The binder covered a largely helical surface of the flagellar biosynthesis repressor FlbT from Sphingomonas sp. Leaf231, where nonpolar side chains lay among charged ones. It was an antibody Fv, numbered here sequentially along each chain. Every structure and binding outcome described was predicted rather than measured.

Target sequence: MLRISLADGERIIVNGAVLRSVGRSCFDVETQTALLRGRDVMRTEEADTPARRLYFACMMAYIEPERAHFHRVTIAGLAGELYAVLARPDIRRCCFSVMEHASDTKYYKALVECRKLIQYEGEILGRVRQDTAEDPLP

Starting heavy and light chains: VH: QVQLQESGPGLVQPSQSLSITCTVSGFSLKKFPIHWVRQSPGKGLEWLGVILPIGDADYNAAFISRLSISKDNSKSQVFFKMNSLQTNDTAIYFCVRLRYAEGGVTYWGQGTLVTVSA VL: DVLMTQTPLSLPVSLGDQASISCRSSQTLLYYFFGNALEWYLQKPGQSPKLLIYKASNRLSGVPDRFSGSGSGTDFTLKISRVEAADLGVYYCFQGFGDLDTFGGGTKLEIK

Each design was compared with the parent, meaning the best design up to that point.

The first design carried light Phe33→Tyr and scored above the parent, which it replaced. In CDR-L1, phenylalanine had touched the target's Val18, Val41, Phe56, Met59, Met60 and Ile63, with a backbone hydrogen bond to Thr44. Tyrosine kept only Phe56 and Met60. Its hydroxyl may have favored a more exposed position, but these narrower contacts did not explain the gain.

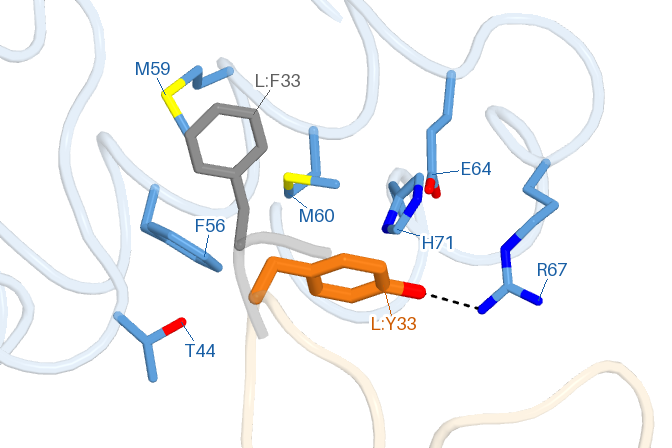
Light Phe33→Tyr near target Thr44, Phe56 and Met60, with the old side chain gray, the new one orange and target residues blue. Each close-up shows one of several predicted models, with close polar atoms joined by dashes; only those that persist from model to model count as bonds in the text.

Heavy Tyr100→Asp scored far below the parent and was dropped. This CDR-H3 tyrosine had lain against the target's Val73, Thr74, Gly77 and Leu78, its backbone hydrogen-bonded to Glu81. The variant could not be placed reliably. Aspartate probably left that surface uncovered while bringing a negative charge near the glutamate.

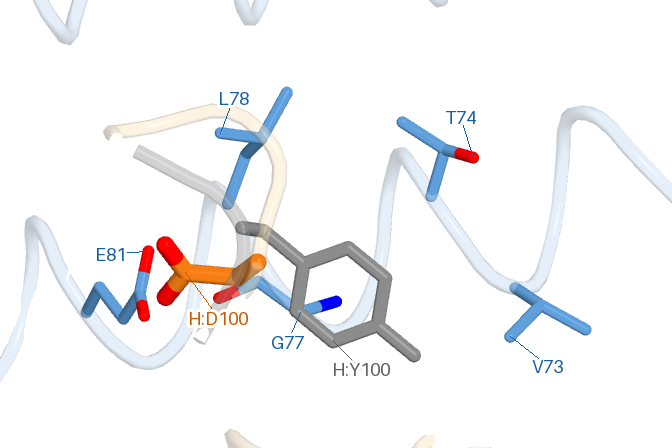
Heavy Tyr100→Asp, overlaid on the parent's pose, with target Val73, Thr74, Gly77, Leu78 and Glu81.

With heavy Asp58→Tyr, the predicted effect was positive, and the swap was kept. The CDR-H2 aspartate had only grazed the target's His69 and Val73. Tyrosine rested against both and hydrogen-bonded to Arg72. Its longer reach and polar tip seemed to suit a patch offering both packing and a hydrogen-bond partner.

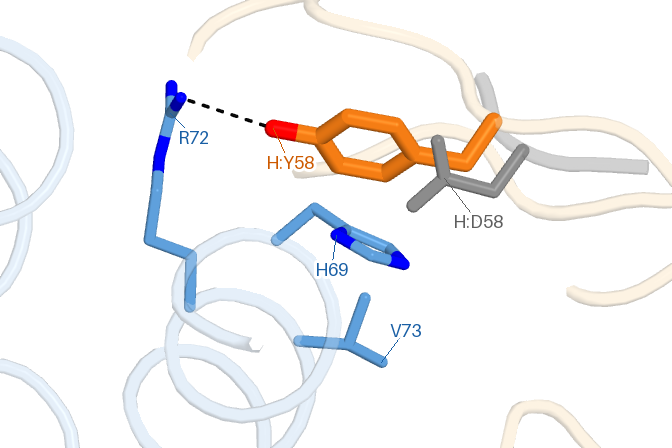
Heavy Asp58→Tyr beside target His69, Arg72 and Val73.

Heavy Asp56→Gly was far inferior by the score and was discarded. Aspartate, also in CDR-H2, had formed a salt bridge with the target's Arg72, whereas the glycine design had no dependable binding geometry. Glycine removes the charge but also frees the backbone, so the loss could not be assigned to the salt bridge alone.

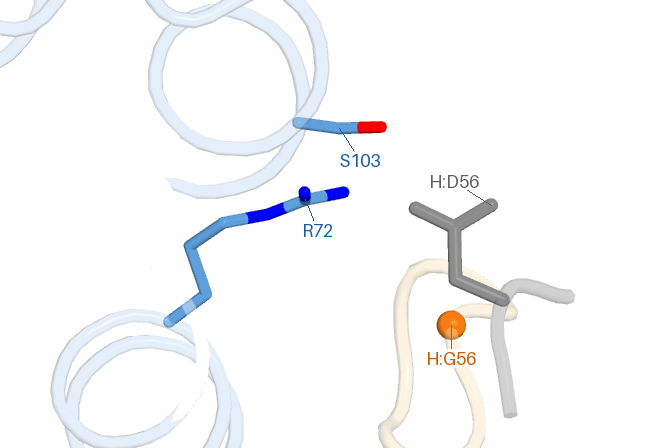
Heavy Asp56→Gly, overlaid on the parent's pose, with target Arg72 and Ser103.

For heavy Phe32→Asn, the predicted effect was strongly negative, and the parent stood. The CDR-H1 ring had covered the target's Gly80 and Glu81; with asparagine, the placement of the antibody became uncertain. A helical glycine exposes backbone on which a flat ring can rest, and a small polar amide was probably a poor substitute.

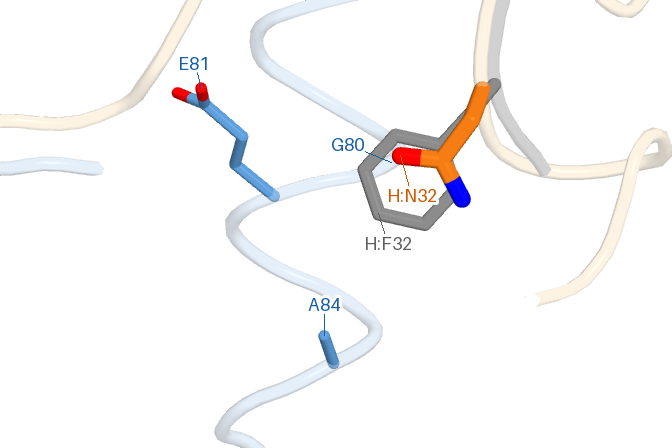
Heavy Phe32→Asn, overlaid on the parent's pose, with target Gly80, Glu81 and Ala84.

The design with heavy Val50→Phe scored far below the parent and was set aside. Valine, in CDR-H2, had met the target's Val73, and the variant yielded no convincing complex. The larger ring may have crowded the target helix or the neighboring antibody loops.

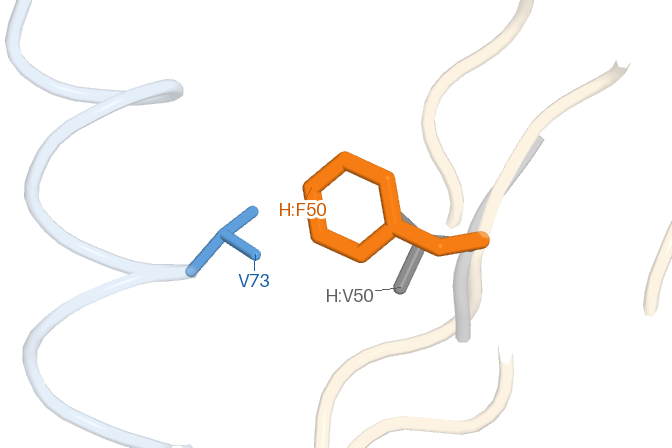
Heavy Val50→Phe, overlaid on the parent's pose, with target Val73.

Heavy Lys31→Tyr was superior by the score and became part of the parent. Both residues, in CDR-H1, lay against the target's Tyr83 and Phe96, but a ring plausibly matched these aromatic neighbors better than a flexible, charged chain. Elsewhere, heavy Ile54 gained contact with the target's Met99 and Glu100, and heavy Asp56 gained a hydrogen bond to Ser103, so some benefit may have been indirect.

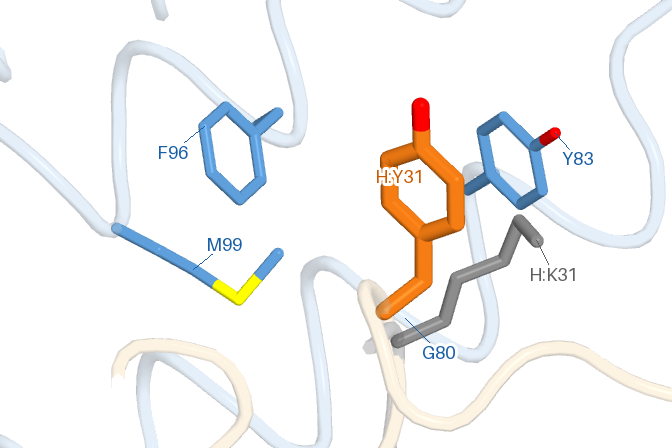
Heavy Lys31→Tyr among target Gly80, Tyr83, Phe96 and Met99.

Light Tyr33→Leu scored level with the parent, so tyrosine stayed. Leucine retained the target's Phe56 and Met60, added Met59 and made backbone hydrogen bonds with Thr44, while light Leu100 picked up the target's Phe70. A ring thus appeared optional here, and more contacts did not mean a better design.

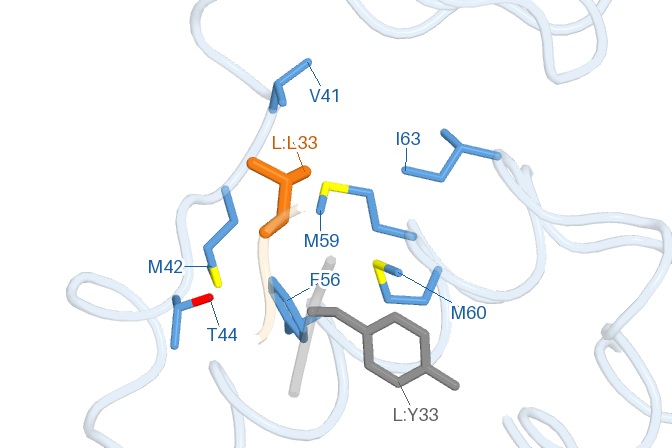
Light Tyr33→Leu, with the earlier binder overlaid on the new pose, near target Thr44, Phe56, Met59 and Met60.

The predicted effect of heavy Asp56→Glu was neutral, and aspartate was retained. The longer glutamate exchanged the hydrogen bond to the target's Ser103 for a salt bridge with Arg72, and heavy Ile54 lost touch with Met99 on the target. These changes may have offset one another.

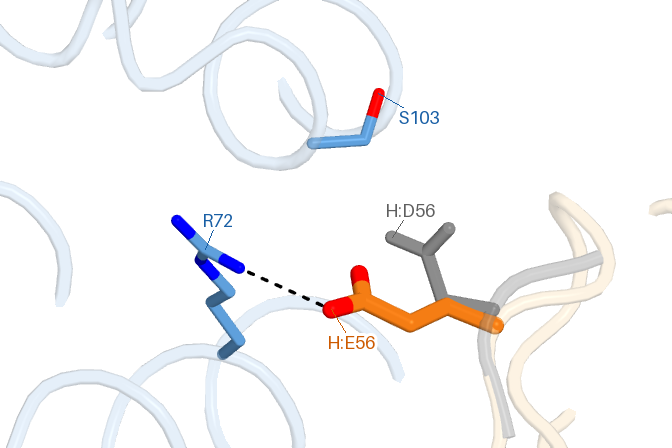
Heavy Asp56→Glu with target Arg72 and Ser103.

Heavy Tyr31→Phe was equivalent by the score and was not adopted. Phenylalanine sat against the target's Tyr83 and Phe96 just as tyrosine had, suggesting that the ring mattered more than the hydroxyl.

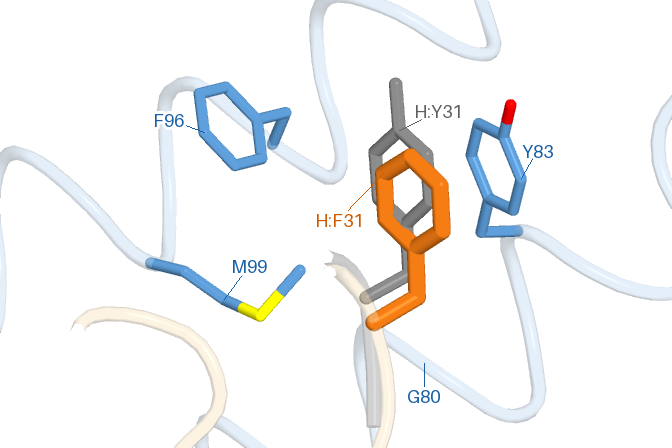
Heavy Tyr31→Phe among target Gly80, Tyr83, Phe96 and Met99.

Heavy Asp56→Thr also scored about even, leaving the parent unchanged. Threonine gave up the bond to the target's Ser103 and found no lasting partner, and heavy Ile54 again lost the target's Met99. Neither charge nor direct contact therefore seemed necessary. Glycine's poor result may instead have reflected a loosened loop, although it had been tried in an earlier parent.

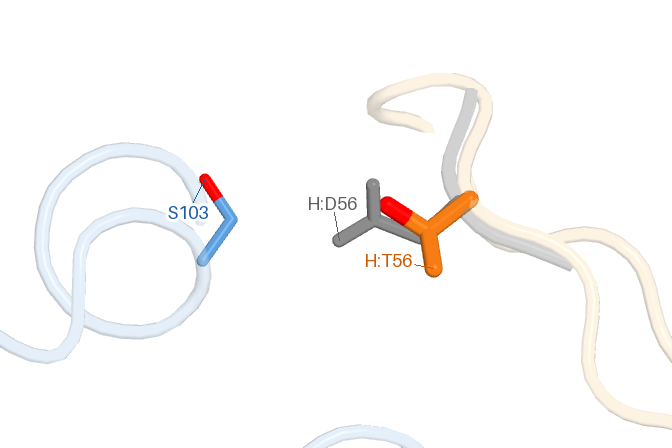
Heavy Asp56→Thr near target Ser103.

With heavy Ile54→Val, the predicted effect was negligible, and isoleucine remained. This CDR-H2 residue had reached the target's Phe96, Met99, Glu100 and Ser103. The shorter valine kept only Met99 and Ser103, while light Phe97 gained the target's Thr74. A smaller nonpolar side chain was apparently tolerated.

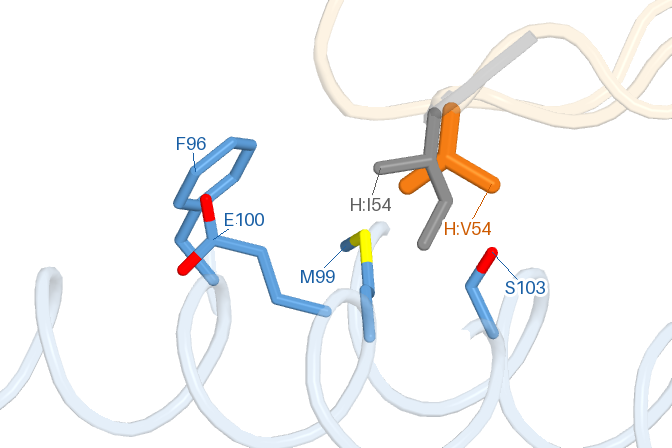
Heavy Ile54→Val against target Phe96, Met99, Glu100 and Ser103.

Heavy Ile54→Met scored above the parent and was carried forward. Methionine touched the same target residues as isoleucine: Phe96, Met99, Glu100 and Ser103. The partners alone therefore did not explain the gain, though a flexible, unbranched chain may have fitted them more closely.

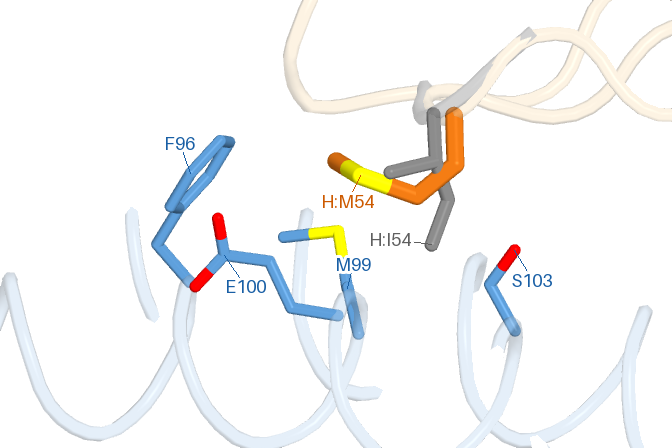
Heavy Ile54→Met against target Phe96, Met99, Glu100 and Ser103.

Light Phe97→Val scored on a par with the parent and was not kept. In CDR-L3, valine preserved the contact with the target's Phe70, which light Tyr31 now also touched. That neighbor may have compensated for the missing ring.

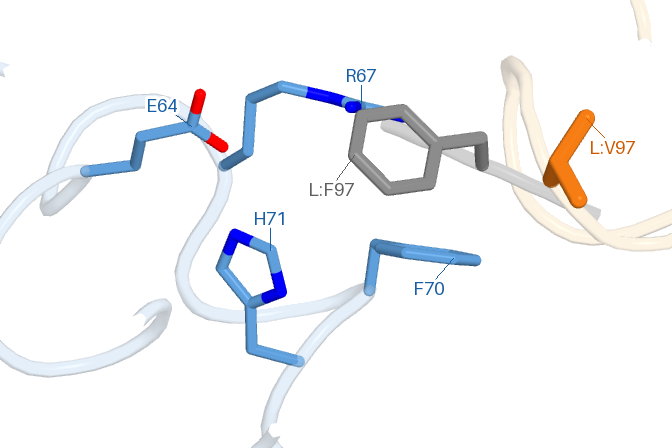
Light Phe97→Val near target Glu64, Arg67, Phe70 and His71.

The best design overall combined light Phe33→Tyr with heavy Lys31→Tyr/Ile54→Met/Asp58→Tyr. It scored far above the start, with a confidently predicted interface.

Final sequences: VH: QVQLQESGPGLVQPSQSLSITCTVSGFSLKYFPIHWVRQSPGKGLEWLGVILPMGDAYYNAAFISRLSISKDNSKSQVFFKMNSLQTNDTAIYFCVRLRYAEGGVTYWGQGTLVTVSA VL: DVLMTQTPLSLPVSLGDQASISCRSSQTLLYYYFGNALEWYLQKPGQSPKLLIYKASNRLSGVPDRFSGSGSGTDFTLKISRVEAADLGVYYCFQGFGDLDTFGGGTKLEIK

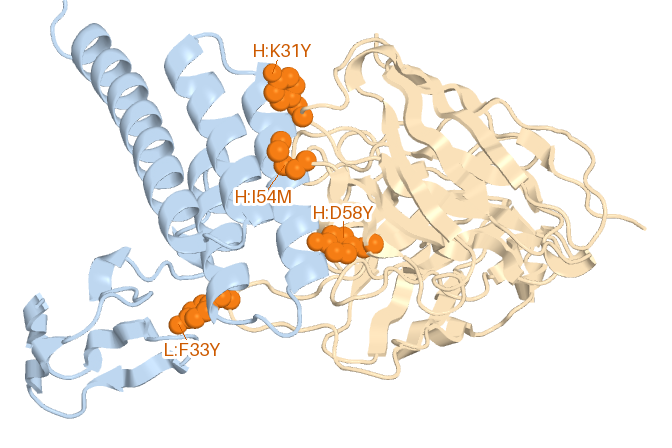
The final complex, with the target pale blue, the binder pale orange and side chains that differ from the start as orange spheres.

The predictions favored a binder that laid aromatic rings along the target helix from His69 to Tyr83. Heavy Tyr100 covered the target's Val73, Thr74, Gly77 and Leu78, heavy Phe32 covered Gly80 and Glu81, and heavy Tyr58 joined packing to a hydrogen bond with Arg72. The backbone of heavy Tyr100 and Ala101 also bonded to the target's Glu81. Around the target's Phe96, the preference was for tyrosine or phenylalanine at heavy 31 and methionine at heavy 54.

On the light chain, the predictions favored tyrosine or leucine at 33, against the target's Phe56 and Met60, and accepted phenylalanine or valine at 97, against Phe70. Heavy 56 tolerated aspartate, glutamate or threonine. The changes to avoid were glycine there, a bulky ring in place of the compact heavy Val50, and small polar or charged replacements for the rings at heavy 32 and 100.